The surface that the nanobody covered on its target, a Roadblock/LAMTOR2 domain-containing protein from an Actinomycetota bacterium, was made up of several strands, their neighbouring loops and a few helical residues. All structures and effects described here came from computation, and none from experiment.

Target sequence: MHPTPDLENVLRDLDRHVSADGWNQPPRLFALVAEDGGVSVVEQPWESNGEDVLRDLARISWPSDVTGAALSVQRILEPDHDVRLTVGALRTQEVATALRYRAHDQDAEVAIAANLAPRLERAVWDTLQG

Starting nanobody: QVQLVESGGGLVQAGGTLKLSCAASGSIDRFILMAWYRQAPGKQRELVASINLAGHAEYADSVKGRFTISKDNAENTLYLRMNSLKPEDTAVYYCKAVRLGFLDFDEYWGQGTQVTVSS

Here is the predicted structure of the unmutated complex.
Amino acid sequence: MHPTPDLENVLRDLDRHVSADGWNQPPRLFALVAEDGGVSVVEQPWESNGEDVLRDLARISWPSDVTGAALSVQRILEPDHDVRLTVGALRTQEVATALRYRAHDQDAEVAIAANLAPRLERAVWDTLQG
Amino acid sequence: QVQLVESGGGLVQAGGTLKLSCAASGSIDRFILMAWYRQAPGKQRELVASINLAGHAEYADSVKGRFTISKDNAENTLYLRMNSLKPEDTAVYYCKAVRLGFLDFDEYWGQGTQVTVSS
Repeated sequence: MHPTPDLENVLRDLDRHVSADGWNQPPRLFALVAEDGGVSVVEQPWESNGEDVLRDLARISWPSDVTGAALSVQRILEPDHDVRLTVGALRTQEVATALRYRAHDQDAEVAIAANLAPRLERAVWDTLQG
Repeated sequence: QVQLVESGGGLVQAGGTLKLSCAASGSIDRFILMAWYRQAPGKQRELVASINLAGHAEYADSVKGRFTISKDNAENTLYLRMNSLKPEDTAVYYCKAVRLGFLDFDEYWGQGTQVTVSS
């Protein structure tokens, strides 16, 4: 039996990976695939410009070997105060969001919690439901 | 549905100190940003200080070194300690709280508390 991935650790690693490419990125979509000893994160080619992320998500469906999904999206909090959200869900209904502030753009400052972005978390989880 | 109520404003002489409080009607542990804004008569509302989920603060240049923002998650309260007050700090001070919404942010505002600094 393979261990269930720790969604929090996956999102921390994914946030770091995406953040290495800087700010002003389009939304990015990732499949989480279980494998021996952990989880593979596989970025999906995705033609989203961020204008209607929820509509774009609603078109996603995943093969059965995909055990989770994650979305990276940037949002403007106030003029010049951007945030990056890395929102993840597992088929087991576990959800979480990693939050990075552009004003405090350091790995140690990333906050990760469930229900931080409940509507986006639900939208990502819904892609796993068929 | 979250209510924010400011208190602690009043009249103070220049050089004085005030501490503002903003009490929330519910938990503040999911607000990704809480902030104090102020609005002087005839001016637009401006950011004074903000504090993020991890407790890190940002300040307007005009108040750096004089004002301190803080929060207490157990008391569901945001604070602004204002030292070395100047007449230019005279304004209505508003509490703002932000959490993640559907596609955007849900923003909540208090009704404000008056601060008047006499020379």

Residues were numbered sequentially along each chain, not by an antibody scheme. At the outset, the binder's CDR1 lay against target L77, L99 and L116, and its CDR2 against Y101, H104 and E109. CDR3 stretched from target R75–E78 to L54 and R119. Each mutant was built on, and compared with, the best design up to that point, called the working design.

The first mutant, L33E+G101A, was predicted to reduce affinity. In CDR1, L33 had rested on target L77, whereas glutamate only brushed target E78, a like charge. Binder Y37 and K96 also lost their bonds to E78, and V98 came away from L77. In CDR3, G101 had grazed target R119, and alanine made no lasting contact. Placing an acid beside an acid was the likelier problem, although the replacements were not tested separately.

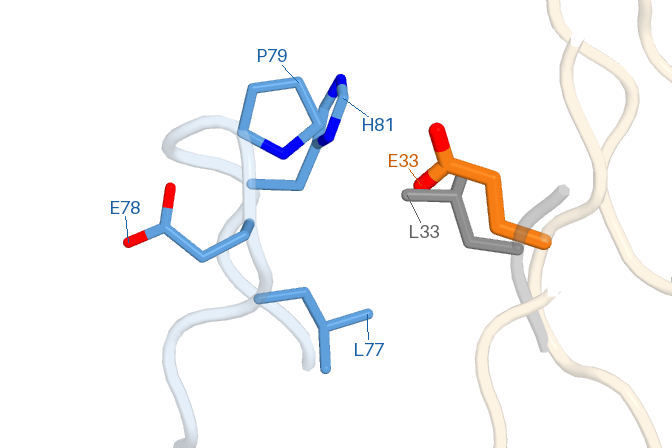
L33E near target L77, E78 and H81, with the old side chain in gray, the new one in orange and target residues in blue. In every panel, a dashed line is a polar contact in that particular model; the text follows the consensus of the predictions, so the two can differ.

L100I+F102L was expected to strengthen the complex. Both CDR3 positions kept their partners: I100 sat against target L85, L116 and A117, and L102 against target L54 and R119. Binder L53 lost its contact with target A111. The new hydrophobic shapes may have fitted better, but the contacts did not explain the gain. This mutant became the working design.

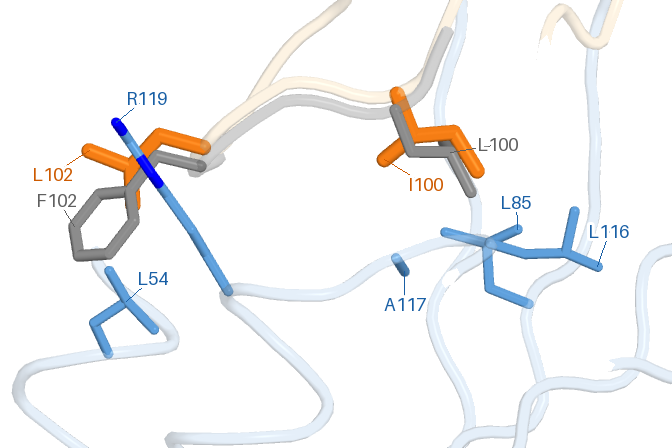
L100I and F102L with target L54, L85, L116, A117 and R119.

After F105M+E107Y, also in CDR3, modelled binding improved. F105 had covered target R75, I76, L77 and V83, while methionine made only glancing contacts there. E107 had scarcely reached target L77 and, in the starting design, had sat close to the like-charged E78. Tyrosine lay against E78 and hydrogen-bonded to its backbone. Exchanging a possible repulsion for a hydrogen bond plausibly outweighed the lost packing, and both replacements were carried forward.

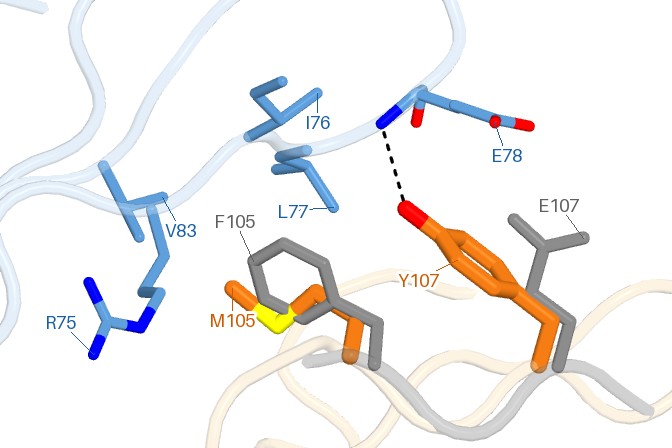
F105M and E107Y along target R75–E78 and V83.

R30Y+Y107M pushed predicted binding downward. In CDR1, R30 had hydrogen-bonded to the backbone of target A114 and leaned on L116. Tyrosine contacted N115 and L116 without that bond. M107 gave up the hold on target E78 and only skimmed L77. Binder Y37 and K96 regained their bonds to E78, but this apparently did not make up for two lost hydrogen bonds to the target backbone.

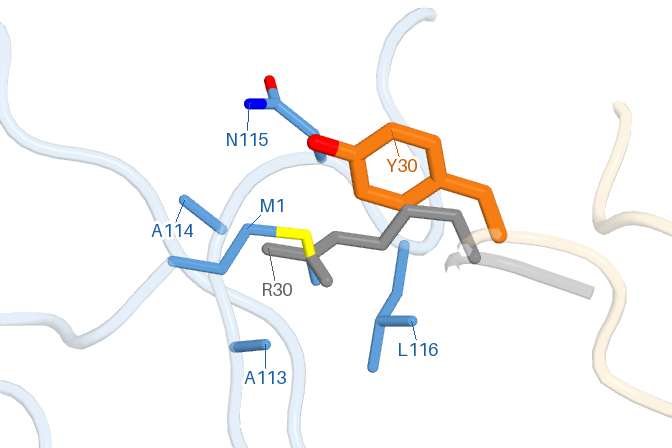
R30Y beside target A113–L116.

The next change was R30H+I32E, and the computed outcome was a large decline. H30 reached only target N115, losing A114 and L116. In CDR1, I32 had nestled against target L77, L99 and Y101. Glutamate kept the backbone hydrogen bond to Y101 but put a charge against the two leucines, where shedding its water would probably be costly. Elsewhere, binder I100 left target L116 and Y107 left E78.

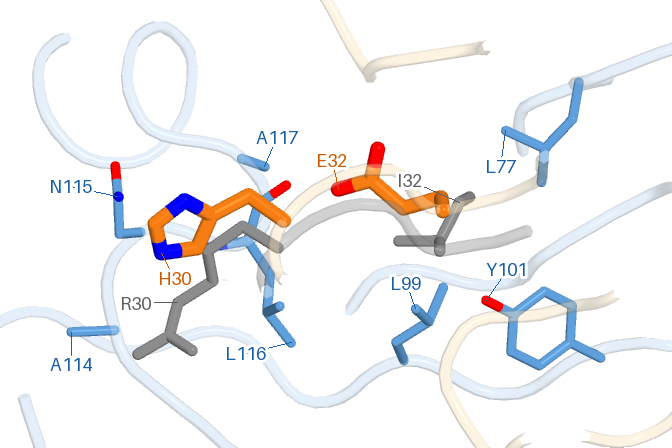
R30H and I32E with target L77, L99, Y101 and A114–A117.

With R30N+Y107K, the binder was expected to bind less tightly. The shorter N30 still touched target L116 but made no bond to A114. K107 formed a salt bridge with target E78, as did binder K96, in place of the tyrosine's packing and backbone bond, and I100 lost target L116. Salt bridges near solvent often contribute little, which may be why these did not offset the losses.

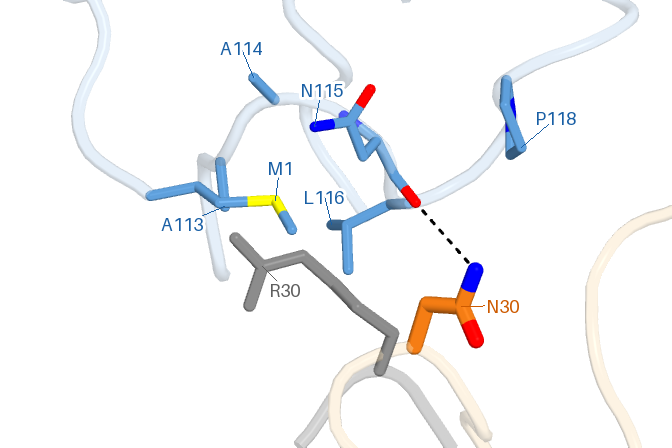
R30N near target A113–L116 and P118.

I32E+L103A was classed as strongly affinity-reducing in the predictions. E32 again lay against target L77 and L99. In CDR3, L103 had contacted target L54 and made a backbone hydrogen bond to R75, and alanine held neither. Binder R30, L53 and I100 all lost target L116. Two steep drops had now shared I32E, suggesting that this hydrophobic patch disfavored a charge, though each included another potentially harmful replacement.

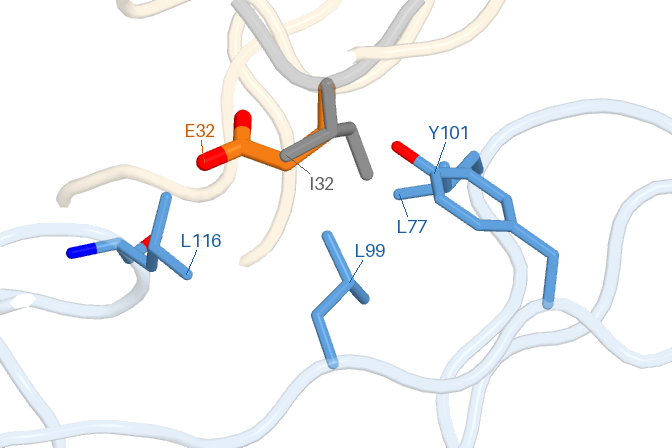
I32E with target L77, L99, Y101 and L116.

V98D+L102T was expected to weaken the complex greatly. At the base of CDR3, aspartate took over the valine's place against target L77, bringing another charge onto that leucine. The smaller, polar T102 kept target R119 but lost L54, and binder Y107 lost its hydrogen bond to the backbone of target E78. Both replacements made a hydrophobic contact more polar, and either could have driven the drop.

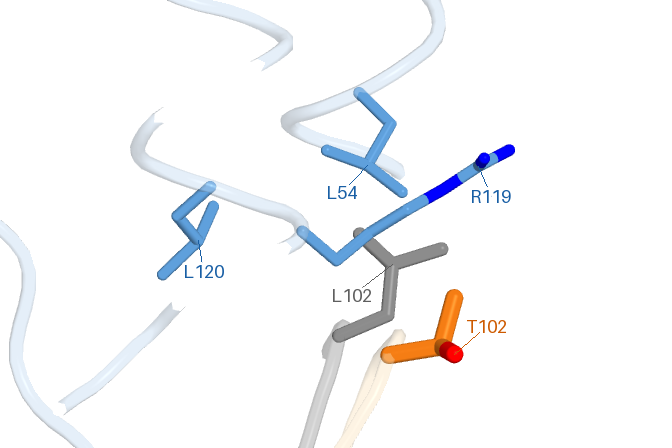
L102T near target L54, R119 and L120.

Following N52S+Y107F, predicted binding deteriorated sharply. In CDR2, serine touched target Y101 just as asparagine had. Phenylalanine differs from tyrosine only by a hydroxyl, yet F107 lost both the hydrogen bond and the packing at target E78 and merely grazed L77. The hydroxyl therefore seemed to hold the ring in place, although a cost from N52S could not be excluded.

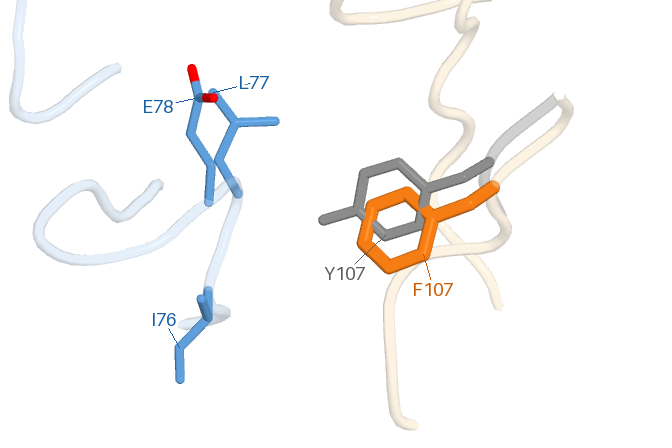
Y107F beside target I76, L77 and E78.

I100K+L102I drove computed binding far downward. The complex could not be modelled with confidence, so no new contacts could be read. I100 had occupied the hydrophobic site formed by target L85, L116 and A117, and L102 had lain against target L54 and R119. A lysine in that site, not far from the positive R119, was the more obvious chemical mismatch.

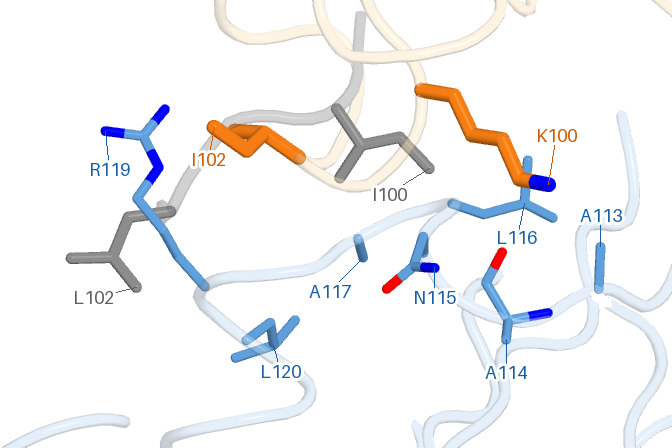
I100K and L102I, laid onto the pose of the working design, near target A113–A117, R119 and L120.

For E58R+L102I, the predicted outcome was essentially no change. In CDR2, E58 had hydrogen-bonded to and rested on target H104, and arginine traded this for a salt bridge with target D80. I102 kept target L54 and R119. Since isoleucine was tolerated here, I100K became the probable cause of the previous drop. The working design stayed as it was.

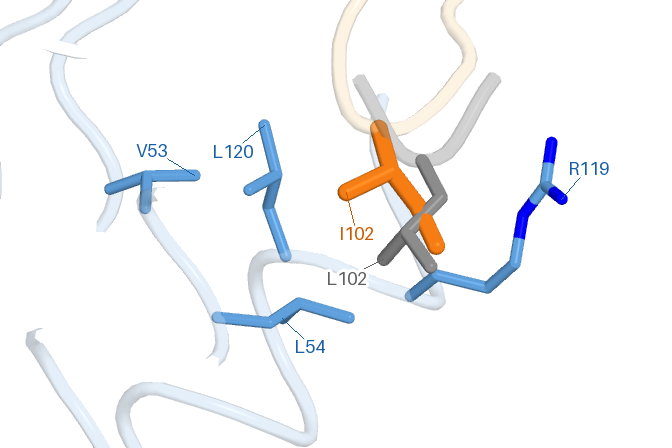
L102I with target V53, L54, R119 and L120.

With L53G+M105D, the binder was expected to bind far less tightly. In CDR2, glycine preserved the backbone hydrogen bond to target Y101 but had no side chain to cover L116. Where methionine had made only light contact, D105 formed a salt bridge with target R75 and pressed against L77. Binder V98 lost target L77 and I100 lost L116. The new charge pair apparently could not compensate for less hydrophobic cover on both leucines.

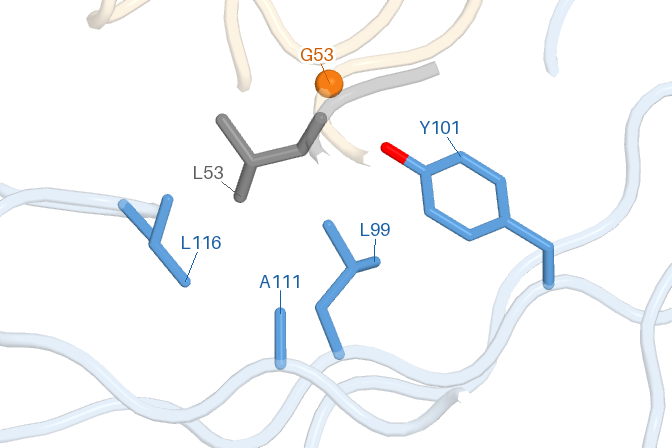
L53G near target L99, Y101, A111 and L116.

R30K+N52L came out about affinity-neutral in the calculations. K30 kept the hydrogen bond to the backbone of target A114 while shifting from L116 to N115, suggesting that another long, positive side chain could stand in for arginine. L52 retained target Y101 and added H104. The extra contact brought no evident net gain, and neither replacement was kept.

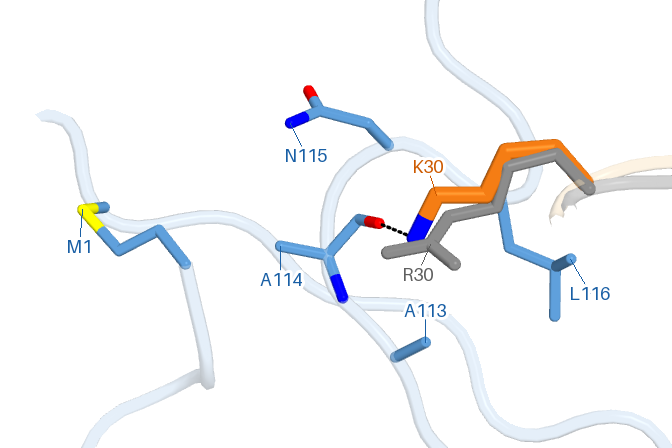
R30K beside target A113–L116.

A54L+H56I, both in CDR2, was expected to strengthen the complex. Binder A54 had hardly reached target E109, whereas leucine lay against both E109 and A111. I56 gave up the histidine's hydrogen bond to target H104 but made contact with both H104 and E109. Even charged and polar residues offer carbon surfaces to pack against, and broader cover of these probably explained the gain. The pair entered the working design.

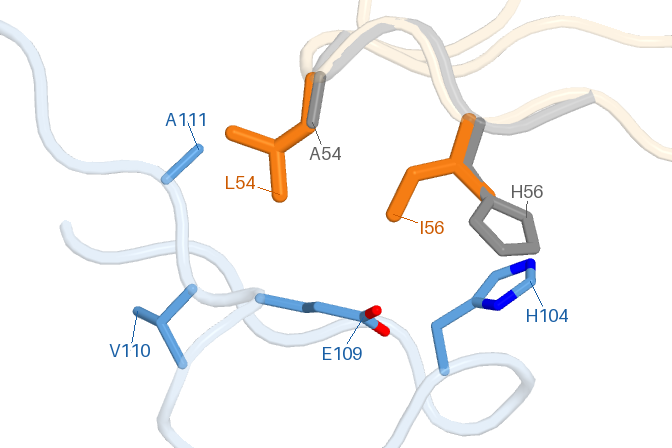
A54L and H56I with target H104 and E109–A111.

After I32P+L54I, modelled binding remained comparable. P32 lost target L77 but kept L99 and the backbone hydrogen bond to Y101, while binder I54 made the same contacts as the leucine. Binder R30 picked up target A113, and L102 picked up L120. The contrast with I32E suggested that nonpolar character mattered more than exact shape at position 32. The working design was unchanged.

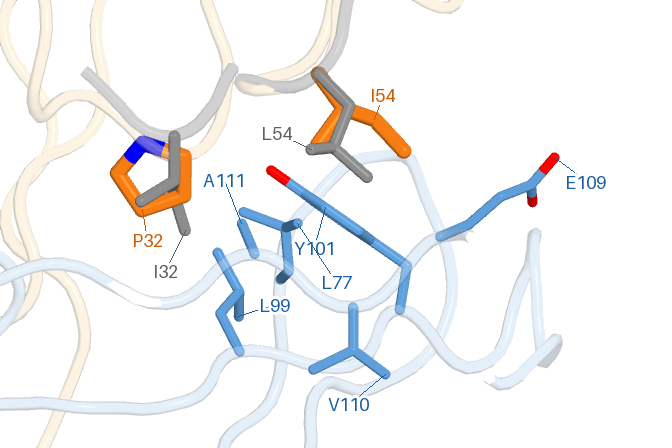
I32P and L54I with target L77, L99, Y101 and E109–A111.

R30T+L102W lowered predicted binding. The short threonine lost target A114 and L116 and only brushed N115. Tryptophan kept the leucine's partners, target L54 and R119, so its bulk added no new ones. Every mutant that gave up the bond from position 30 to A114 had fared worse, although always alongside a second replacement.

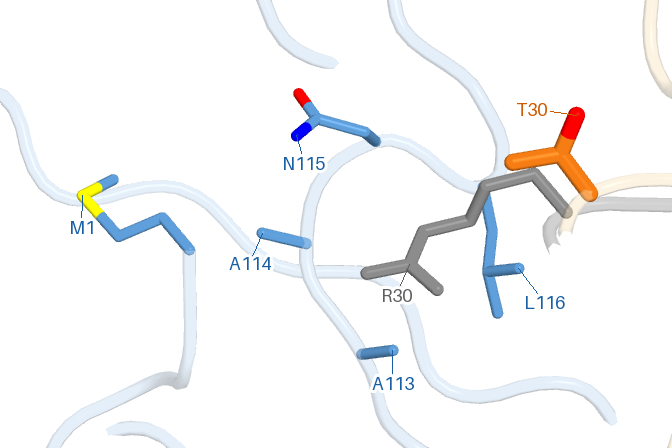
R30T near target A113–L116.

The best design overall thus carried A54L+H56I+L100I+F102L+F105M+E107Y. It was predicted to bind far better than the starting nanobody, and its interface was modelled with confidence. In that model, binder M105 rested on target L77, and the unchanged D104 formed a salt bridge with target R75.

Final nanobody: QVQLVESGGGLVQAGGTLKLSCAASGSIDRFILMAWYRQAPGKQRELVASINLLGIAEYADSVKGRFTISKDNAENTLYLRMNSLKPEDTAVYYCKAVRIGLLDMDYYWGQGTQVTVSS

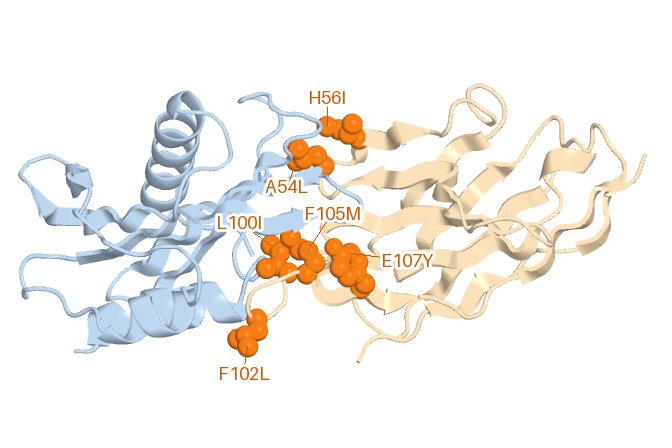
The whole final complex, with the target in pale blue, the binder in pale orange and the side chains that differ from the start as orange spheres.

Because the replacements came in pairs, the preferences at single positions remained inferences. The predictions favored a nonpolar core: binder positions 32, 33 and 98 over target L77 and L99, leucine at 53 and isoleucine at 100 around target L116, and medium-sized aliphatic side chains at 102 and 103 against target L54. They also favored leucine or isoleucine at binder position 54 and isoleucine at 56, covering target H104, E109 and A111. Around this core, the preferred polar contacts were to the target backbone, from arginine or lysine at binder position 30 to A114 and from tyrosine at 107 to E78. Binder positions 52 and 58 appeared to allow some variety. The predictions argued against putting charges on the hydrophobic patches, placing acids beside target E78, trimming the leucines at binder positions 53 and 103, and counting on a new salt bridge to repay lost packing.